A nanobody against a putative pterin-4-alpha-carbinolamine dehydratase

The starting design is a nanobody of 113 residues with no settled way of sitting on its target, a putative pterin-4-alpha-carbinolamine dehydratase from Pseudomonadota. All structures and binding effects described here are predicted by computer, not measured at the bench.

Target sequence: MDLILKTCEPCKGDISPLTRAEAQNYINKTPMWTLSEGSNRIRREFKFVDYISALKFVNHVGNLSEAEGHHPEITFGWGYVNIEIFTHKINGLHENDFILASKINKVYS

Starting nanobody: DVQLQASGGGSVQAGGSLRLSCVASQNIDIFSVVGWYRQVPGSQRERVALIFFNVNTYAGSVEGRFTISRDNAKNSIYLQMNNLKPEDSAVYYCRAIFFGSYWGQGTQVTVSS

Residues are numbered sequentially along each chain, without an antibody numbering scheme. Each step alters the nanobody and is compared with the incumbent, the best design up to that point.

The first step changes F to W at position 99 in CDR3, which has no reliable contacts as yet. The change is predicted to impair binding. The larger ring brings no settled pose, so there are no contacts to explain the decline, and F99 stays.

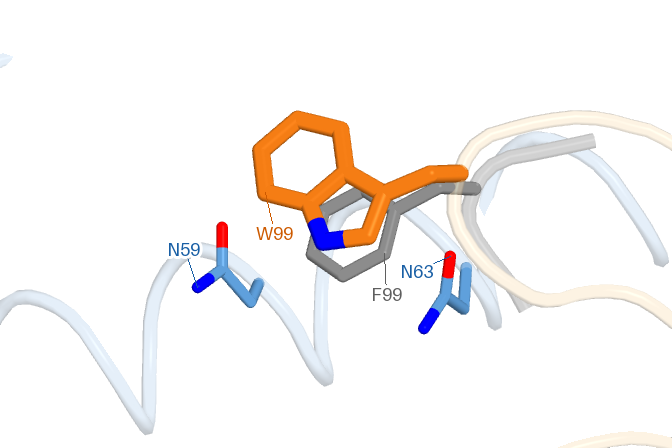
F to W at position 99 near target N59 and N63, with the old side chain gray, the new one orange and target residues blue. Here and below, any dashes link polar atoms that lie close in one sampled model; the text goes by what most predictions agree on, which may be fewer bonds.

Next comes F to Y at position 52 in CDR2, likewise without defined partners. This variant underperforms in silico. Its placement is still uncertain, leaving the cost of the added hydroxyl unexplained, and the starting design remains the incumbent.

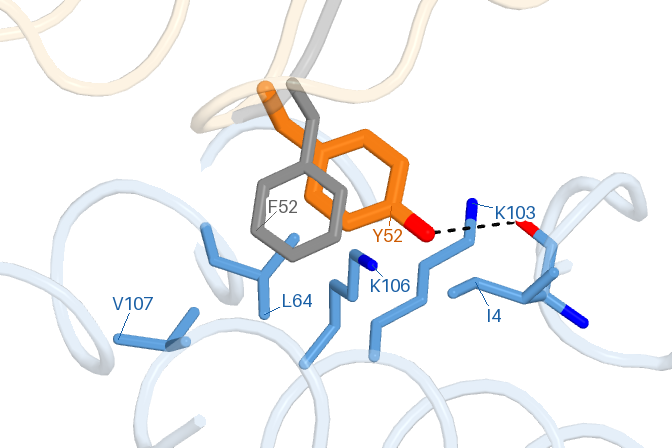
F to Y at position 52, with target I4, L64, K103, K106 and V107.

In CDR1, where no contacts are established either, the next change is S to D at position 32. The modelled interface improves, and this design becomes the incumbent. A definite pose appears, with D32 packing against and hydrogen bonding to the target's helical residues H60 and N63. A carboxylate reaches farther than a serine hydroxyl and readily accepts hydrogen bonds, which probably lets it anchor the loop.

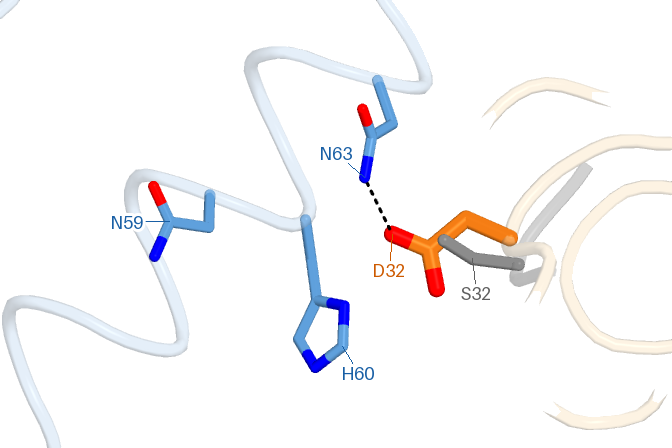
S to D at position 32, with target N59, H60 and N63.

The following step pairs F to T at position 53 in CDR2 with I to S at position 97 in CDR3. F53 rests on target H60 and V107, and I97 on N63 and A67. The result is expected to be a much weaker binder and is dropped. The pose dissolves, plausibly because small polar groups cannot replace the hydrophobic packing, though neither change is tested alone.

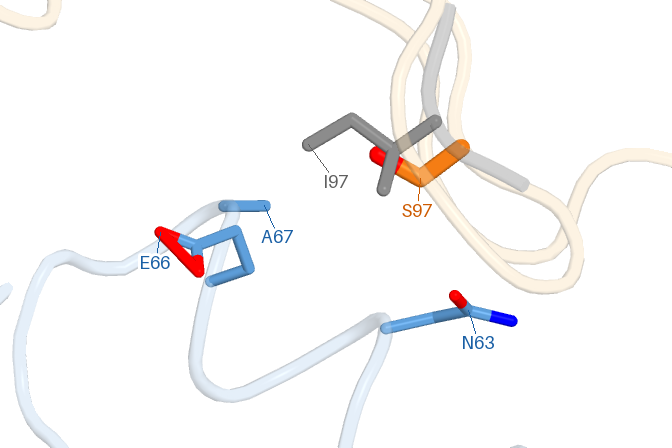
I to S at position 97, with target N63, E66 and A67.

Another step combines I to S at position 97 with V to A at position 55, a CDR2 residue lying against target I4 and K106. The modelled interface deteriorates sharply, and the incumbent stands. Again no definite pose survives. Suspicion falls on the shared loss of I97, but each accompanying change also removes packing and could contribute.

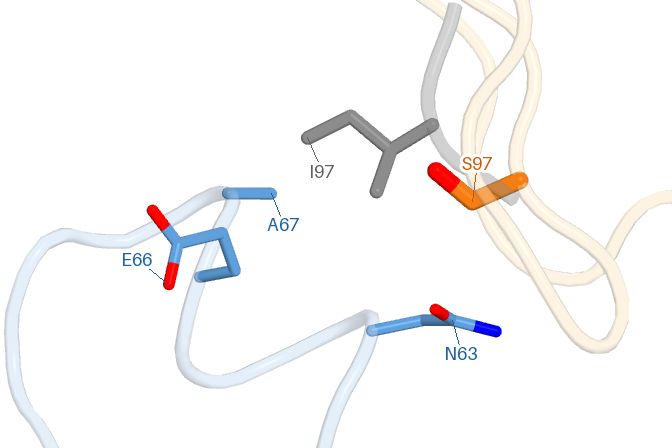
I to S at position 97, beside target N63, E66 and A67.

The change F to Y at position 98 concerns a CDR3 residue that only grazes target N63. It is predicted to be harmless, but offers no clear gain and is not kept. Tyrosine makes the same glancing contact, so its hydroxyl appears to find no partner.

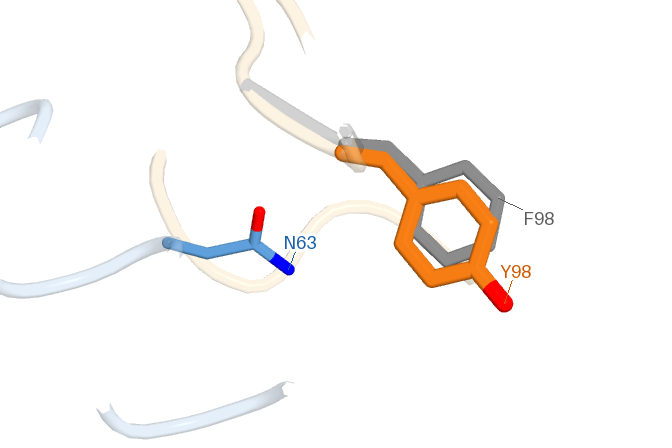
F to Y at position 98, with target N63.

Two changes then come together, F to W at position 52 and F to N at position 99. F52 packs against target L64, K103, K106 and V107, while F99 leans on N59 and bonds to N63 through its own backbone. The pair is predicted to improve binding greatly, and both enter the incumbent. W52 reaches I4 in place of V107, and N99 adds a side-chain hydrogen bond to N63 while keeping the earlier contacts. Elsewhere, the nanobody's Y37 bonds to the backbone of target A67 and its R95 forms a salt bridge with E66, although V55 leaves I4. The broader ring and the new amide may both help, and their shares cannot be separated here.

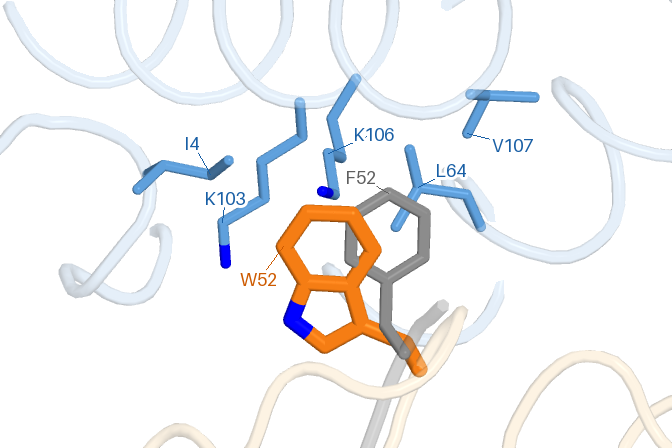
F to W at position 52, with target I4, L64, K103, K106 and V107.

The next change is Y to Q at position 58, a CDR2 residue that brushes target T7. Predicted binding is essentially unchanged, so Y58 stays. Q58 hydrogen bonds to T7 through its main chain, which suggests that the side chain matters little.

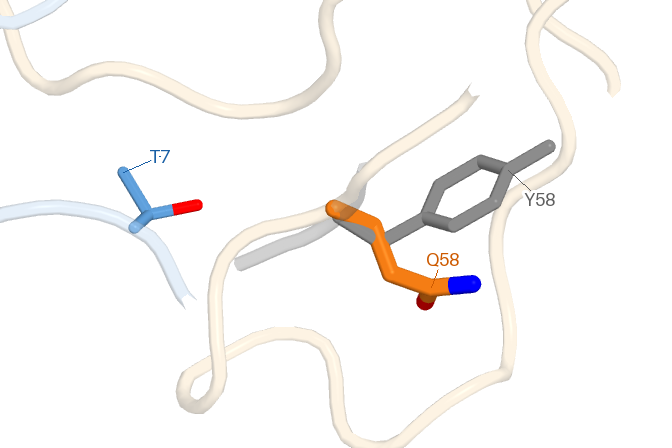
Y to Q at position 58, with target T7.

With D to S at position 32, the original serine replaces the aspartate bonded to target H60 and N63. This design underperforms badly in silico, and D32 is retained. Serine scarcely reaches N63, and the nanobody's N99 loses its side-chain bond to that residue too. The aspartate thus seems to support a small polar network as well as its own contacts.

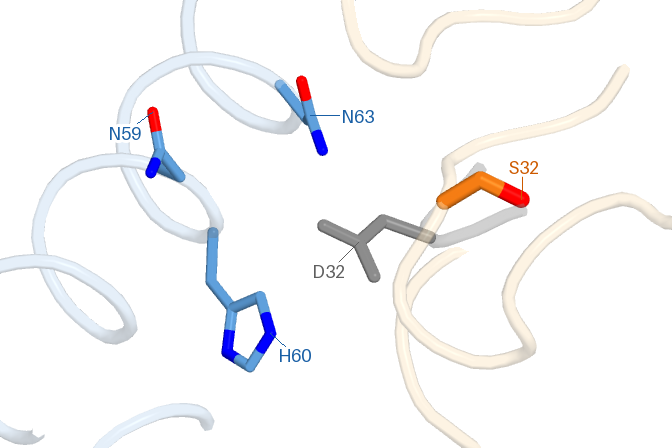
D to S at position 32, with target N59, H60 and N63.

The next step joins F to K at position 53, the ring on target H60 and V107, with N to E at position 99, the amide engaging N59 and N63. Together they are predicted to be harmful, and neither is kept. K53 packs on target K106 instead, E99 keeps only the backbone bond to N63, and the nanobody's R47 loses a bond to the backbone of A67. Either charged replacement could be responsible, since each gives up contacts.

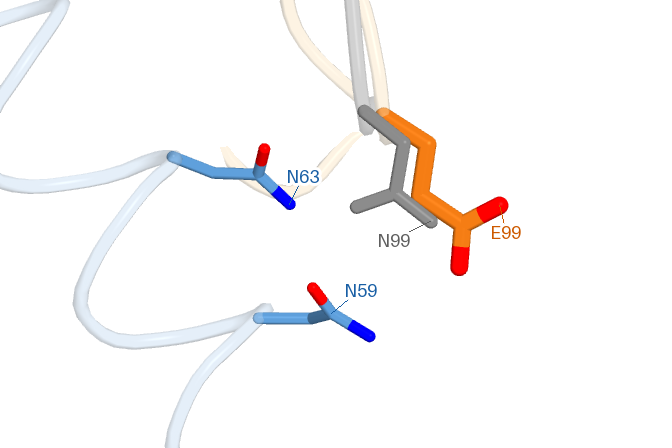
N to E at position 99, with target N59 and N63.

F to Y at position 98, on the fringe of target N63, is now combined with N to Y at position 99, which bonds to N63 and touches N59. The modelled interface deteriorates, leaving the incumbent in place. Y98 still only skims N63, and Y99 retains just the backbone bond. Since Y98 made little difference earlier, the lost asparagine is the likelier cause.

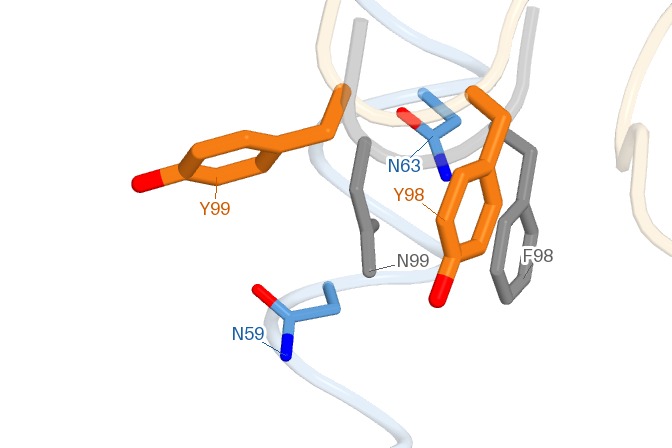
N to Y at position 99 and F to Y at position 98, with target N59 and N63.

A further step changes L to F at position 50 in CDR2 and R to Y at position 95 in CDR3. L50 lightly touches target A67 and E68, and R95 pairs with E66. The variant is expected to be a weaker binder and is set aside. F50 finds no stable contact, while Y95 packs on A67 but cannot form the salt bridge. Losing that charge pair is a plausible cost, though the ring at position 50 may also fit poorly.

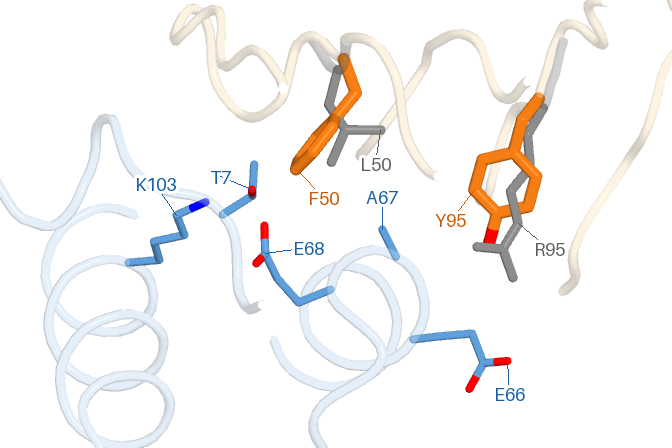
R to Y at position 95 and L to F at position 50, with target T7, E66, A67, E68 and K103.

The change T to S at position 57 removes a methyl group from a CDR2 residue resting on target L5. The modelled interface improves markedly, and S57 joins the incumbent. Serine keeps the L5 contact and hydrogen bonds to K103 and the backbone of I4. Nearby, the nanobody's L50 gains packing on T7, W52 on V107 and V55 on I4, although R47 gives up its bond to the A67 backbone. Without the methyl, the hydroxyl can probably reach its partners and let CDR2 settle closer.

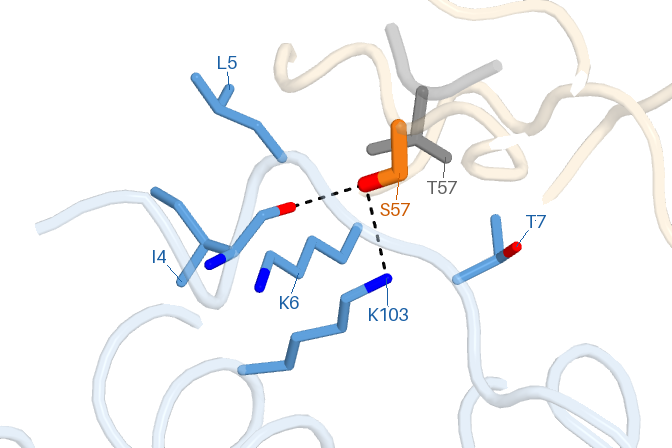
T to S at position 57, with target I4, L5, K6, T7 and K103.

Next is F to L at position 98, still at the edge of target N63. The variant performs about as well in silico, and F98 remains. Leucine touches N63 just as faintly, consistent with a side chain that contributes little to the interface.

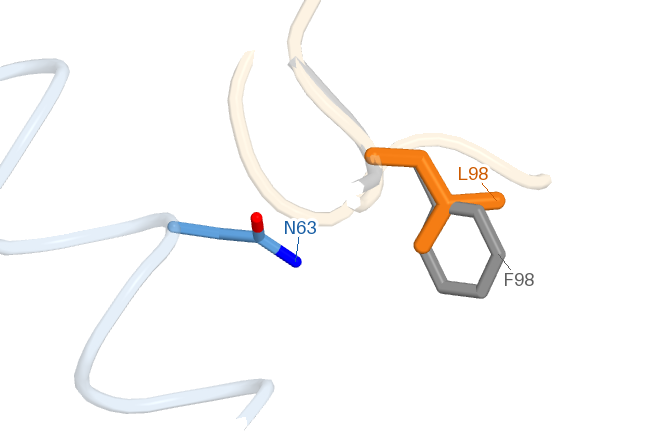
F to L at position 98, with target N63.

The change S to E at position 57 replaces the hydroxyl bonded to target K103 and the I4 backbone. It is predicted to impair binding severely and is discarded. Glutamate forms a salt bridge with K103 and a hydrogen bond to T7, but lies near the like-charged E68 and gives up I4 and L5. The nanobody's Y37 loses its bond to A67, and L50 leaves T7 and A67. Repulsion and extra bulk apparently outweigh the new charge pair.

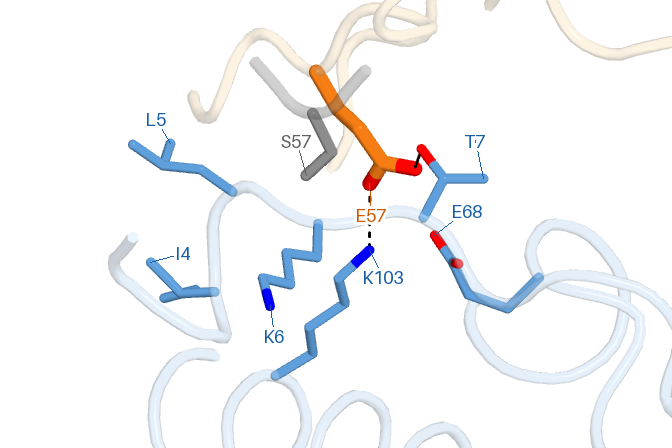
S to E at position 57, with target I4, L5, K6, T7, E68 and K103.

The following change, L to M at position 50, alters a side chain packed on target T7 and A67. A much weaker binder is expected, so L50 stays. Methionine holds only A67, the backbones of the nanobody's Y58 and A59 lose their bonds to T7, and W52 slips off V107. Leucine's branched shape may be what seats the target loop against CDR2.

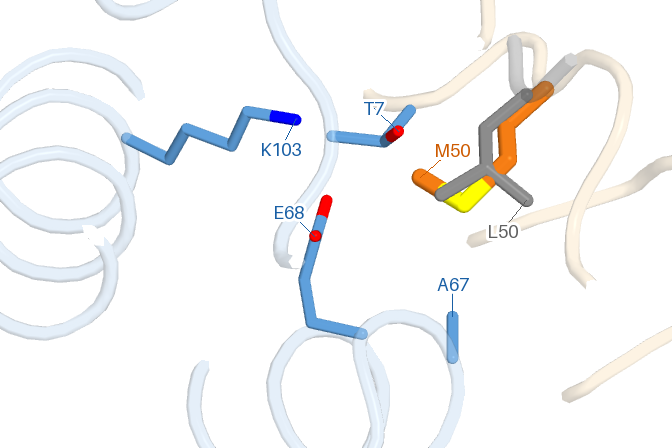
L to M at position 50, with target T7, A67, E68 and K103.

Then comes W to Y at position 52, where the indole spans target I4, L64, K103, K106 and V107. The change is predicted to be harmful, and W52 is kept. Tyrosine covers only L64 and V107, and new packing by the nanobody's L50 on E68 and S57 on K6 does not compensate. The site seems to prefer a broad ring that also meets the hydrocarbon stems of the lysines.

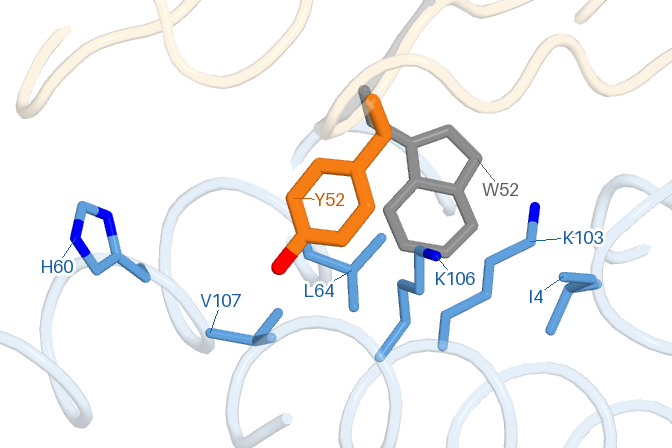
W to Y at position 52, with target I4, H60, L64, K103, K106 and V107.

The change F to M at position 53 replaces the ring lying on target H60 and V107. The modelled interface is about as good as before, and the incumbent is unchanged. Methionine keeps V107 and trades H60 for K106, while the nanobody's L50 picks up E68. A sizeable hydrophobic group appears sufficient, aromatic or not.

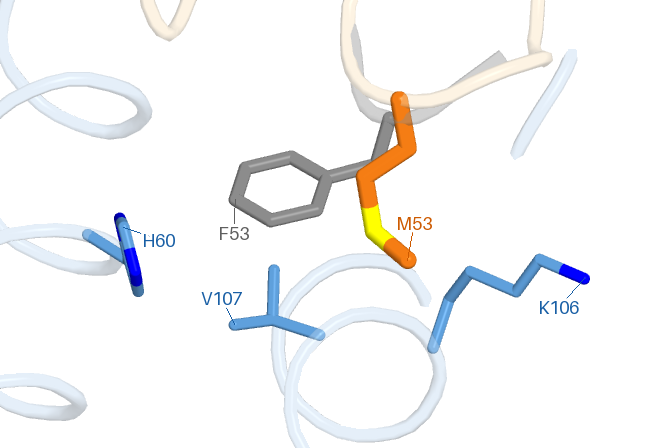
F to M at position 53, with target H60, K106 and V107.

Another step combines F to G at position 53, which packs on target H60 and V107, with S to T at position 57, which bonds to I4 and K103. The pair underperforms heavily in silico and is not adopted. Glycine makes no lasting contact, threonine keeps only L5, and the nanobody's L50 leaves T7 while V55 leaves I4 and K106. The earlier comparison of serine and threonine implicates position 57, and the missing ring may add to the loss.

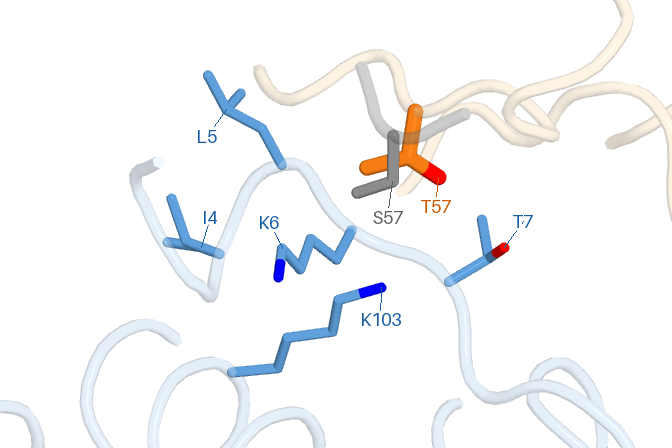
S to T at position 57, with target I4, L5, K6, T7 and K103.

The best design overall carries D32, W52, S57 and N99. It has a confidently modelled pose and is expected to be a far stronger binder than the starting nanobody.

Final nanobody: DVQLQASGGGSVQAGGSLRLSCVASQNIDIFDVVGWYRQVPGSQRERVALIWFNVNSYAGSVEGRFTISRDNAKNSIYLQMNNLKPEDSAVYYCRAIFNGSYWGQGTQVTVSS

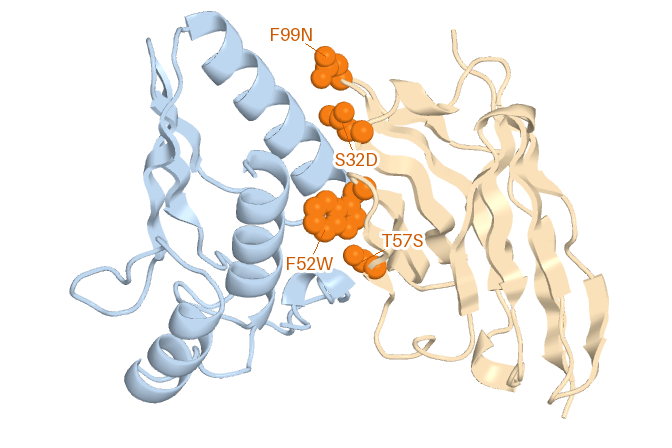
The final complex, with the target pale blue, the nanobody pale orange and the side chains that differ from the start as orange spheres.

Against this target, the predictions favor compact polar side chains facing H60 and N63: aspartate at nanobody position 32 and, less certainly, asparagine at 99. The patch formed by target I4, L64, K103, K106 and V107 suits tryptophan at 52, flanked by phenylalanine or methionine at 53 and valine at 55. Position 57 calls for a small serine to reach K103 and the I4 backbone. Leucine at 50 appears to support the backbone bonds from positions 58 and 59 to target T7, while framework residues Y37 and R47 bond to the target's backbone around A67 and E68. Arginine at 95, paired with E66, and isoleucine at 97, packed on the same helix, look worth preserving, although neither was changed alone.

The side chains at 58 and 98 tolerate the replacements tried. The predictions argue against serine at 32, methionine at 50, tyrosine at 52, extra bulk or negative charge at 57, and stripping hydrophobic packing from several positions at once.